# Designing a minibinder for an archaeal DUF1699 domain-containing protein

Target, a DUF1699 domain-containing protein from Archaea: METNELDDVVVLRSSQKDVLIEEIHQKLNEKTKKVHFSIRPTINILASILTAAPNVEKITCPPSLYERTPQKIKDALEKIGVKFEALLLTPGRPRSHPNWKIQKVYELGKKGYSAKEISEQLNIPLTTVYYYLKKKG

Starting minibinder: QSEEEEEIKEKLLKEALEEVEFFFGGEFSKEKIKKIAKKAKERFSLKNAEKFNKRMKLLREFVEEDEDQ

Predicted starting complex, target first:
């Protein structure tokens, strides 16, 4: 089964702390490298993630939560060697953009298509196209 | 598979349990803490336990859970 790219980010959807912590211990394991969640990160949530996923490398949350995250939490993550980044997920959709579309963004960018042309051709929001092109380099 | 590696792993797992109790001992039931510790013990290789302990000890420097009133 070749689902590693779809499983690279474990998305935790609980909006209540106690439910989120249970979700962490049910869904994360030693192979988990990237985690996304939608509530304010606290030291206890970070401790739960580290306990369930000792090899975690990156944590993401929605941009509004990222901006409101205390510098203390950002400093803690940097010190333990875990990247902390903002990530916007599409609400109410069980699917993100499939990997083939993301690869197509990179391919069209290499061919010299503009971000607007890529957005229209693949039916991907312009800001998402900029995001993928910026991530490449 | 040396006896030294097993002894080191046992020491690291004991330290890992102490970290779990430190961070969760006041917030979760003893039953939930035992469940968490059991899963951690099953998941931790020598390398994972060492990495976990290092990260959790660093995270202790930032413990201000009382500010979440």
């Amino acid at each position: 089964m070749e689902t590693n790219e779809l499983d690279d980010v474990v998305v935790l959807r609980s909006s209540q702390k106690d439910v989120l912590i249970e979700e962490i211990h049910q869904k994360l394991n030693e192979k988990t490298k990237k985690v996304h969640f939608s509530i304010r990160p606290t030291i206890n949530i970070l401790a739960s993630i580290l306990t369930a996923a000792p090899n975690v490398e990156k944590i993401t949350c929605p941009p509004s939560l990222y901006e409101r995250t205390p510098q203390k939490i950002k400093d803690a993550l940097e010190k333990i060697g875990v990247k902390f980044e903002a990530l916007l997920l599409t609400p109410g959709r069980p699917r993100s953009h499939p990997n083939w579309k993301i690869q197509k963004v990179y391919e069209l960018g290499k061919k010299g298509y503009s971000a607007k042309e890529i957005s229209e051709q693949l039916n991907i929001p312009l800001t998402t196209v900029y995001y993928y092109l910026k991530k490449k380099g | 598979q040396s006896e030294e590696e097993e002894e080191i792993k046992e020491k690291l797992l004991k330290e890992a349990l102490e970290e779990v109790e430190f961070f969760f001992g006041g917030e979760f039931s003893k039953e939930k803490i035992k469940k968490i510790a059991k899963k951690a013990k099953e998941r931790f290789s020598l390398k994972n336990a060492e990495k976990f302990n290092k990260r959790m000890k660093l995270l202790r420097e930032f413990v201000e859970e009382d500010e979440d009133q």

Every structure and outcome here is a prediction, with no measured affinity behind it.

## 1. K32R/E64K/E65N

The binder's K32, in helix 2, forms a salt bridge with the target's E22. In helix 3, E64 pairs with the target's K72, while E65 has no lasting contact.

The variant comes out about level with the start in the prediction, so the start remains the working design. R32 keeps the bridge and adds a hydrogen bond to the backbone of the target's D18, while K64 and N65 find no steady partner. These gains and losses may be minor, or may cancel.

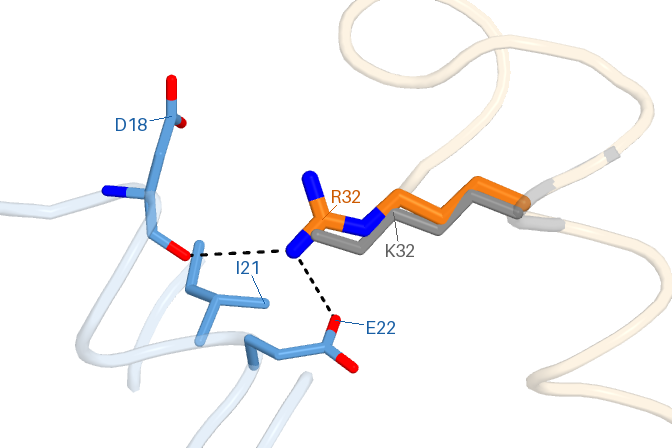
K32R beside the target's D18, I21 and E22, with the old side chain gray, the new one orange and target residues blue. In every panel, a dashed line is a polar contact in that particular model; the text counts only contacts that most of the models share.

## 2. E27K/R55M/L59M

The binder's loop residue E27 pairs with the target's K17 and hydrogen-bonds to its N44. In helix 3, R55 packs against the target's L50 and I80 and bonds to the backbone of P54, V56 and I80. L59 rests on the target's I43, L46 and A47.

This step comes out far behind in the prediction, with no reliable pose to inspect. Plausibly, lysine repels the target's K17 and methionine cannot replace arginine's hydrogen bonds.

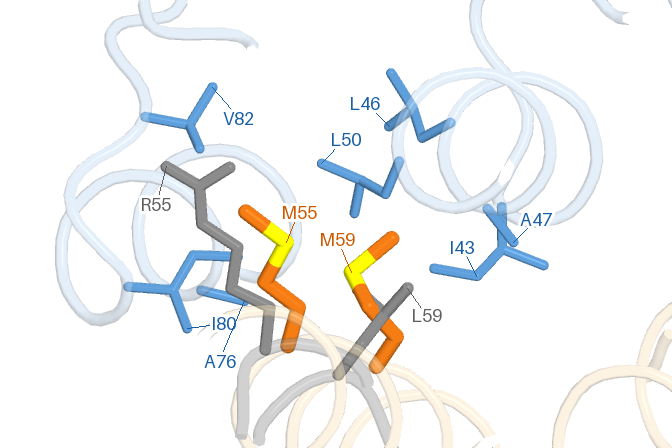
R55M/L59M with the target's I43, L46, A47, L50 and I80.

## 3. F52A/L58W

Both swaps lie in helix 3, where F52 covers the target's L50 and T51, and L58 lies against its K79 and I80.

The prediction puts the pair far behind. A52 only grazes the target, whereas W58 keeps leucine's partners. Losing the ring's nonpolar surface is a likely cost, though tryptophan's bulk may contribute.

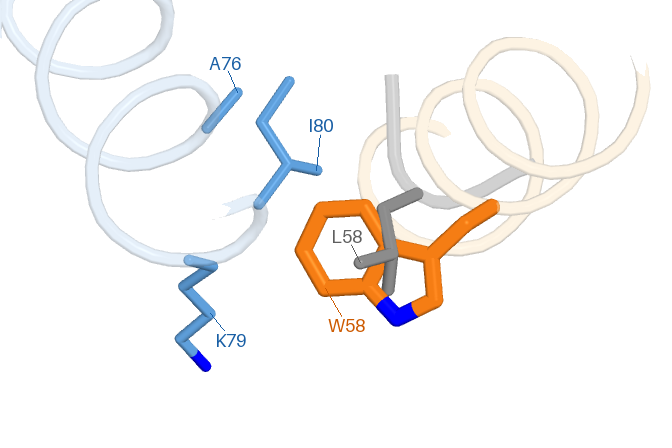
L58W with the target's A76, K79 and I80.

## 4. F44W/R55F

F44, in the loop before helix 3, touches the target's P54. R55 lies on the target's L50 and I80 and bonds to the nearby backbone.

Here the variant comes out behind in the prediction, and its pose shifts. W44 adds packing and a backbone hydrogen bond at the target's T51, and F55 settles among its L46, L50, A76, L77 and I80. That packing apparently does not replace arginine's bonds, which may hold the binder in register.

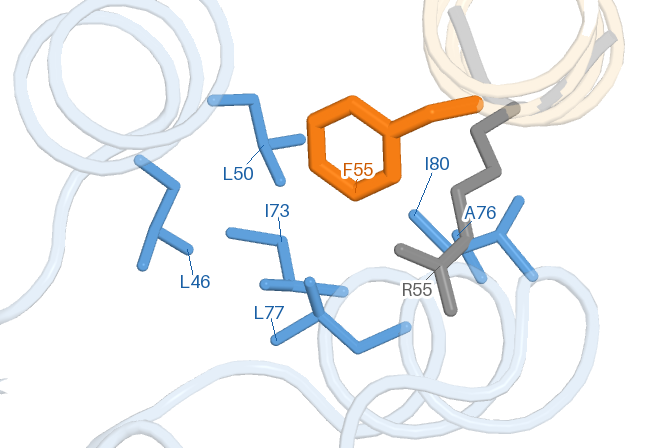
R55F with the target's L46, L50, A76, L77 and I80, the old binder overlaid on the new pose.

## 5. R43A/E65L

R43, in helix 2, hydrogen-bonds to the backbone of the target's H25, L28 and A52. E65 has no regular partner.

The result falls behind in the prediction. A43 merely brushes the target's E30, and L65 makes no steady contact. Since position 65 engages nothing either way, losing arginine's polar reach is the likelier cause.

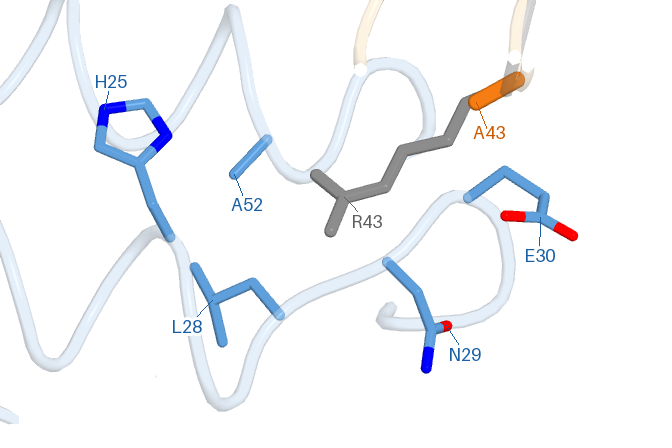
R43A with the target's H25, L28, E30 and A52.

## 6. F23I/F24M/D66S

In helix 1, F23 sits on the target's I43 and A47, and F24 on its A47 and S48. D66, in helix 3, has no stable contact.

This variant comes out ahead in the prediction and becomes the working design. I23 still meets the target's I43, M24 keeps both partners, and S66 grazes the target's K72. Elsewhere, R43 trades its backbone bonds for a salt bridge with the target's E30, and R55 gains a bond to the backbone of its G81. Slimmer side chains may let helix 1 seat better, but no swap can be credited alone.

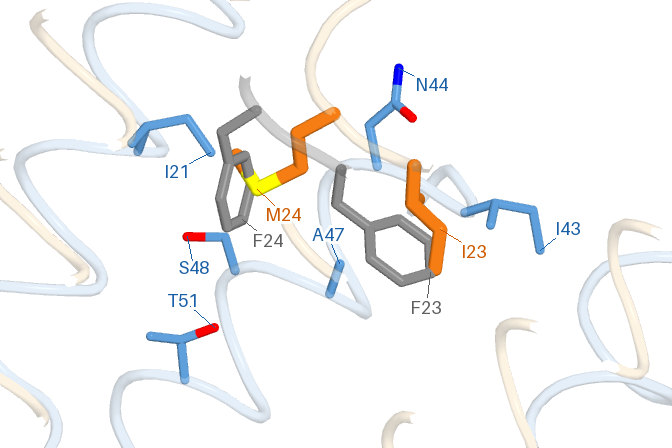
F23I/F24M with the target's I43, N44, A47 and S48.

## 7. V20S/M24W

Also in helix 1, V20 lightly touches the target's T51, while M24 lies across its A47 and S48.

The prediction leaves this variant far behind. S20 loses touch, although W24 keeps methionine's partners and adds packing and a backbone bond at the target's N44. The contacts do not explain so large a drop; a rigid, bulky ring may fit poorly here.

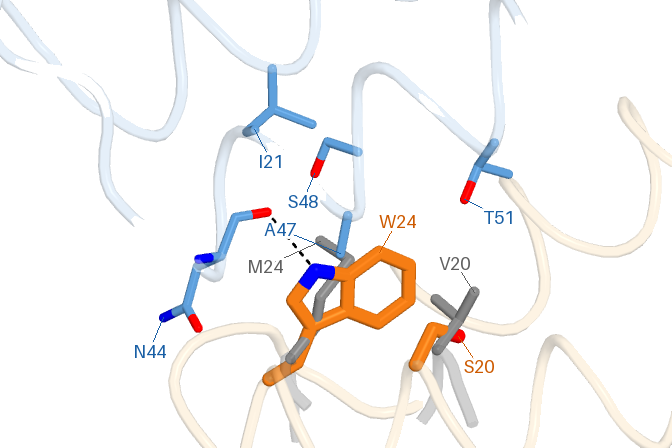
V20S/M24W with the target's N44, A47, S48 and T51.

## 8. F28Y/L59S/F62Y

The loop residue F28 touches the target's I21 and N44. In helix 3, L59 covers the target's I43, L46, A47 and I80, and F62 spans its I43, K72, D75, A76 and K79.

Together the swaps come out far behind in the prediction. Y28 and S59 make only glancing contact, and Y62 keeps just the target's K79. Small, polar serine is probably a poor match for leucine's hydrophobic patch, though packing thins at every changed site.

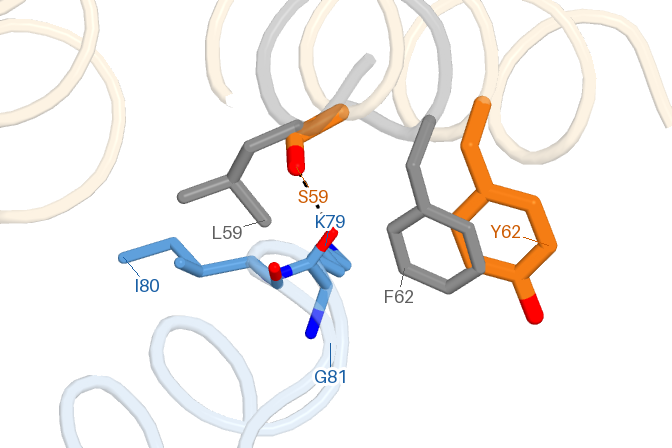
L59S/F62Y with the target's K79, I80 and G81, the old binder overlaid on the new pose.

## 9. R55I/L58E

R55 packs against the target's L50 and bonds to the backbone of its P54, V56, I80 and G81. L58 leans on the target's K79 and I80.

This step lands far behind in the prediction, with a displaced pose. I55 meets the target's A76 and I80, and E58 forms a salt bridge with its K79. As in step 4, the binder moves when position 55 cannot donate side-chain hydrogen bonds, suggesting that arginine anchors it.

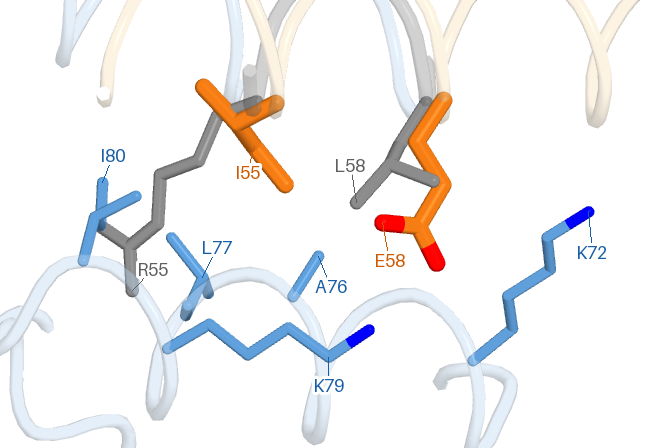
R55I/L58E with the target's A76, K79 and I80, the old binder overlaid on the new pose.

## 10. A40I/F52G

A40, in helix 2, just reaches the target's T51, and F52 covers its L50 and T51.

In the prediction, the variant comes out far behind. I40 packs against the target's H25, but G52 hardly contacts anything, and F44 leaves the target's P54. Glycine removes the ring and tends to destabilize helices, and either effect could hurt.

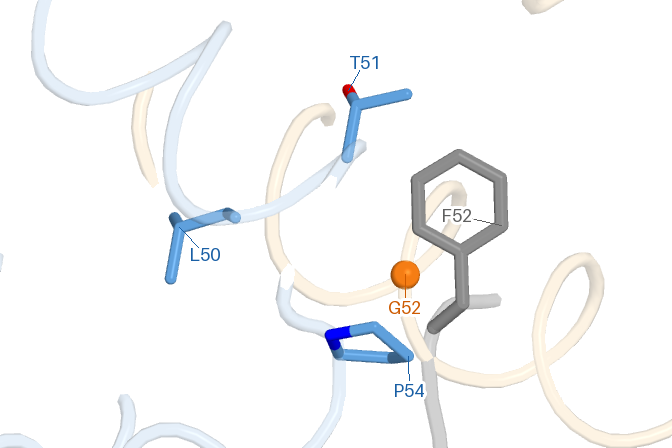
F52G with the target's L50, T51 and P54.

## 11. V20H/M24Y/F52W

V20 skims the target's T51, M24 rests on its A47 and S48, and F52 lies on its L50 and T51.

The combination finishes far behind in the prediction. H20 and W52 both hydrogen-bond to the target's T51, and Y24 bonds to its S48 and the backbone of N44. However, W52 no longer packs against the target's L50, nor Y24 against its A47. New hydrogen bonds may be poor compensation for that nonpolar fit.

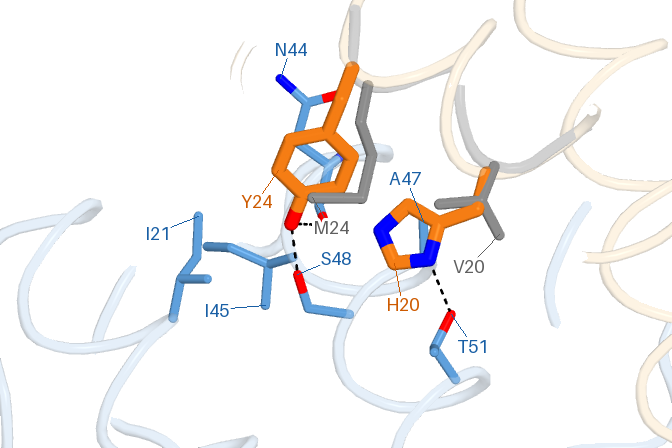
V20H/M24Y with the target's I21, N44, A47, S48 and T51.

## 12. E27Q/F44Y/L59I

E27 engages the target's K17 and N44, F44 touches its P54, and L59 fills the patch at its I43, L46, A47 and I80.

These conservative swaps come out far behind in the prediction. Uncharged Q27 loses the salt bridge, and I59 retains only the target's I80. Y44 keeps its packing and adds a bond to the backbone of the target's T51. Both charge at 27 and side-chain shape at 59 may matter.

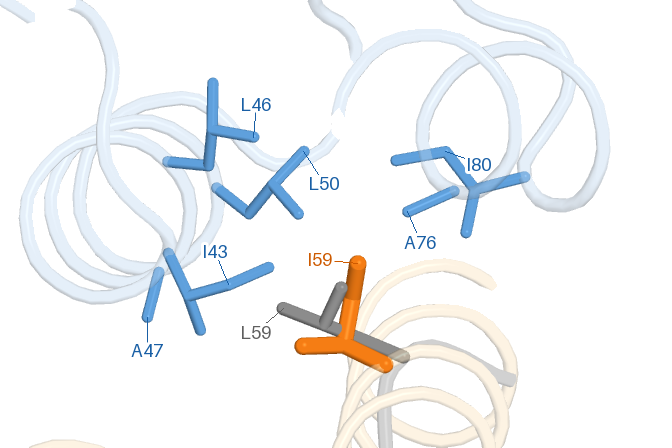
L59I with the target's I43, L46, A47 and I80.

## 13. I36G/F44V/L59M

I36, in helix 2, lies against the target's H25 and T51. F44 meets the target's P54, and L59 occupies its hydrophobic patch.

The prediction places this variant far behind and yields no trustworthy pose. Glycine and valine both remove nonpolar surface, and glycine may loosen helix 2, but the cause cannot be pinned down.

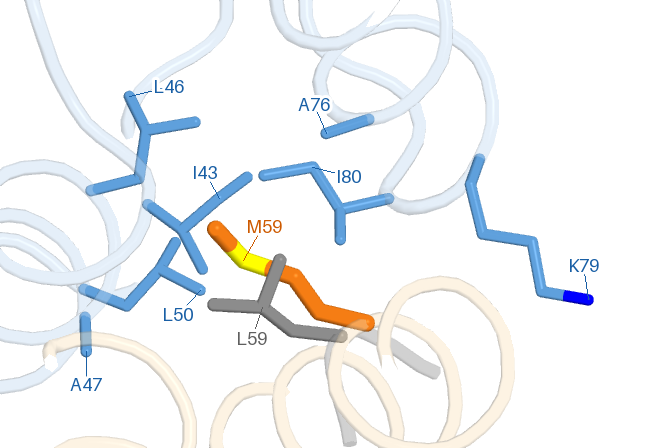
L59M with the target's I43, L46, A47 and I80, the variant overlaid on the earlier design's pose.

## 14. N48A/E61I

In helix 3, N48 touches the target's P54 and hydrogen-bonds to its N55, while E61 pairs with its K79.

The variant comes out roughly even in the prediction and is not kept. A48 packs against the target's E30, and I61 has no steady contact. The lost polar contacts seem dispensable, though new bonds from the binder's S45 to the target's E30 may compensate.

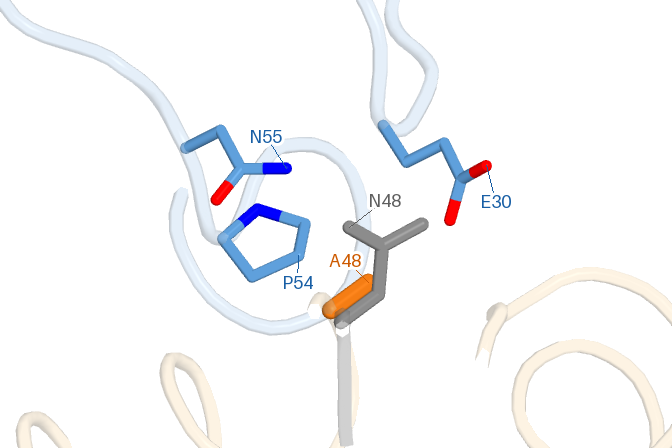
N48A with the target's E30, P54 and N55.

## 15. F62V/E65I

F62 spreads over the target's I43, K72, D75, A76 and K79. In the working design, E65 forms a salt bridge with that same K79.

Neither ahead nor behind in the prediction, this variant is set aside. V62 keeps only the target's K72 and A76, and I65 grazes its K79. Despite its broad contact, the ring at 62 appears to contribute little.

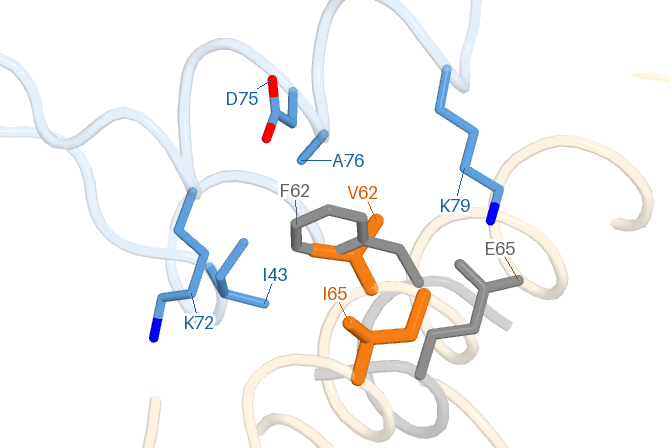
F62V/E65I with the target's I43, K72, D75, A76 and K79.

## 16. N48E/K51Y/F62N

Along helix 3, N48 contacts the target's P54 and N55, K51 rests against its N55, and F62 reaches from its I43 to K79.

The prediction has this step about level, leaving the working design unchanged. E48 preserves the hydrogen bond, Y51 makes only light contact, and N62 packs against the target's A76 alone. Position 62 evidently accepts even a small polar residue, so it is a less likely cause of the drop in step 8.

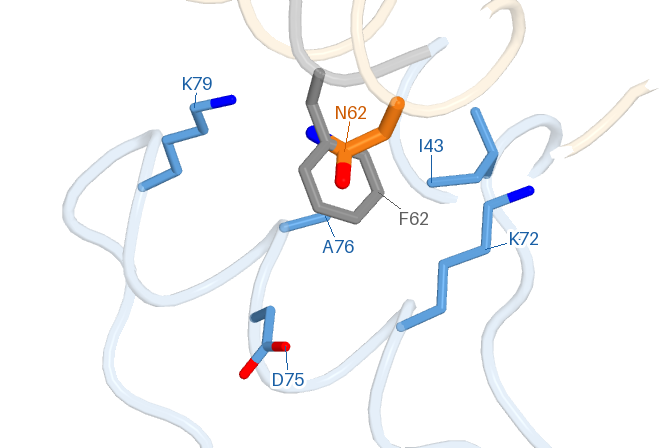
F62N with the target's I43, K72, D75, A76 and K79.

## 17. A40H/K54E

A40, in helix 2, scarcely reaches the target's T51. K54, in helix 3, has no lasting target contact.

The pair comes out ahead in the prediction and is carried forward as the working design. H40 hydrogen-bonds to the backbone of the target's T51, while E54 stays unengaged. Histidine offers reach and a donor that alanine lacks, a plausible source of the gain, although the charge reversal at 54 could also help.

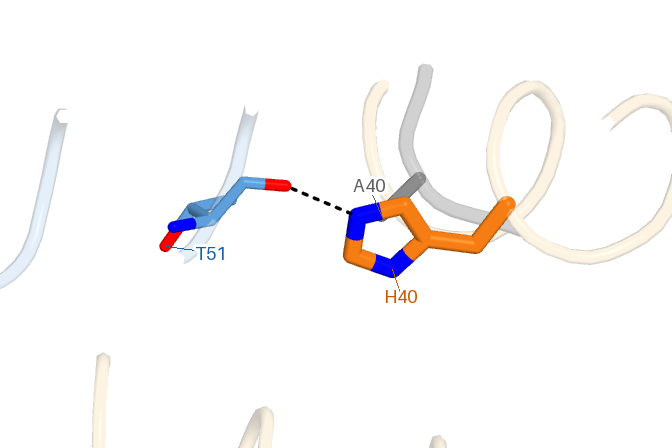
A40H with the target's T51.

## 18. I23N/K51M/L59M

I23 now only skims the target's I43, N44 and A47, and K51 grazes its P54 and N55. L59 still covers the target's I43, L46, A47 and I80.

This variant trails far behind in the prediction. N23 and M51 touch only lightly, and M59 exchanges the target's I43 for its L50. E27 also loses its bond to the target's N44, and R55 its bond to G81. These changes seem modest for such a drop, but methionine may fit less precisely than leucine.

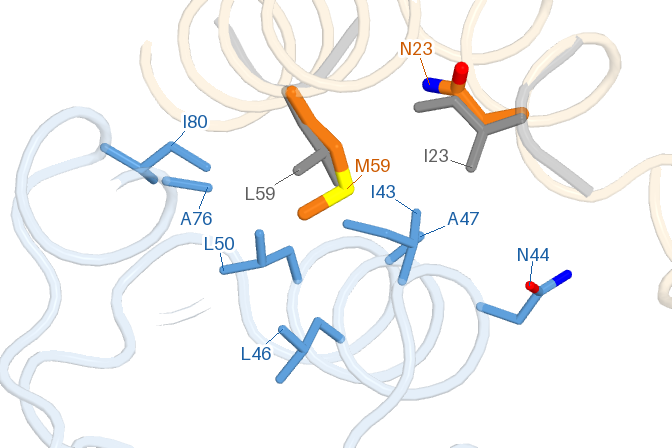
I23N/L59M with the target's I43, N44, L46, A47, L50 and I80.

## 19. E27P/F28P/L59Y

In the loop after helix 1, E27 engages the target's K17 and N44, and F28 packs against its I21. L59 sits in the hydrophobic patch around the target's L46 and A47.

The swaps come out far behind in the prediction. Neither proline holds a contact, and Y59 meets only the target's I43 and A76. Consecutive prolines may distort the loop, and tyrosine probably fits leucine's site poorly.

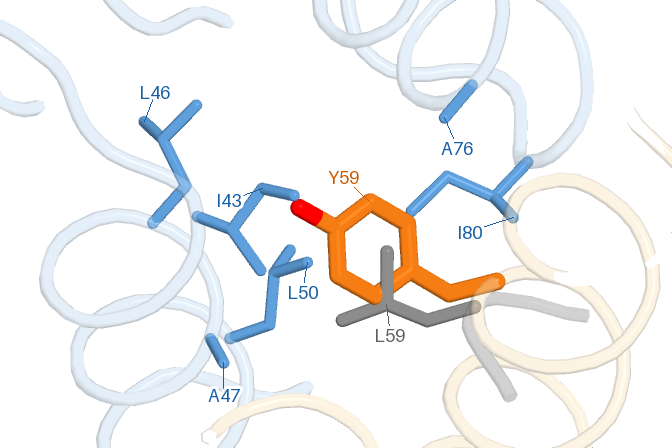
L59Y with the target's I43, L46, A47, A76 and I80.

## What the predictions favor

The best design overall comes from step 17 and carries F23I/F24M/A40H/K54E/D66S. It comes out far ahead of the start in the prediction, with a confidently modelled interface.

Final design: QSEEEEEIKEKLLKEALEEVEFIMGGEFSKEKIKKIAKKHKERFSLKNAEKFNERMKLLREFVEESEDQ

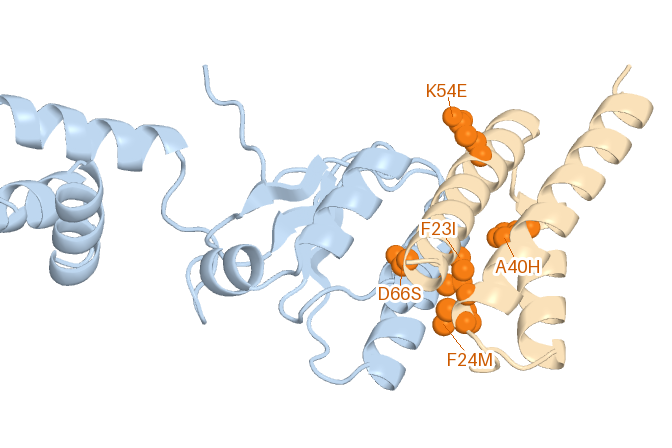
The final complex, with the target pale blue, the binder pale orange and side chains that differ from the start as orange spheres.

The predictions favor a binder whose helix 3 covers the target's I43, L46, A47, L50, T51 and I80 with closely fitting nonpolar side chains: F52, M56, L58 and L59. Every variant that replaces F52, L58 or L59 falls far behind. Swaps always come in groups, however, so these preferences are inferences, and M56 is never varied.

Around that core, the favored polar residues are R55, bonding to the backbone of the target's P54, V56, I80 and G81; E27, facing its K17 and N44; and H40, reaching the backbone of its T51. Arginine also seems preferable to alanine at 43. Nonpolar I23 and M24 suit helix 1, while F28, I36 and F44 supply packing against the target's I21, T51 and P54, respectively. Binder positions 32, 48, 51, 61, 62, 64 and 65 appear more tolerant.

The predictions argue against shrinking or enlarging F52, reshaping L59, putting a nonpolar residue at 55, removing the negative charge at 27, or placing tryptophan or tyrosine at 24. Extra contacts alone are a poor guide: this target appears to reward a close nonpolar fit held in place by well-positioned polar side chains.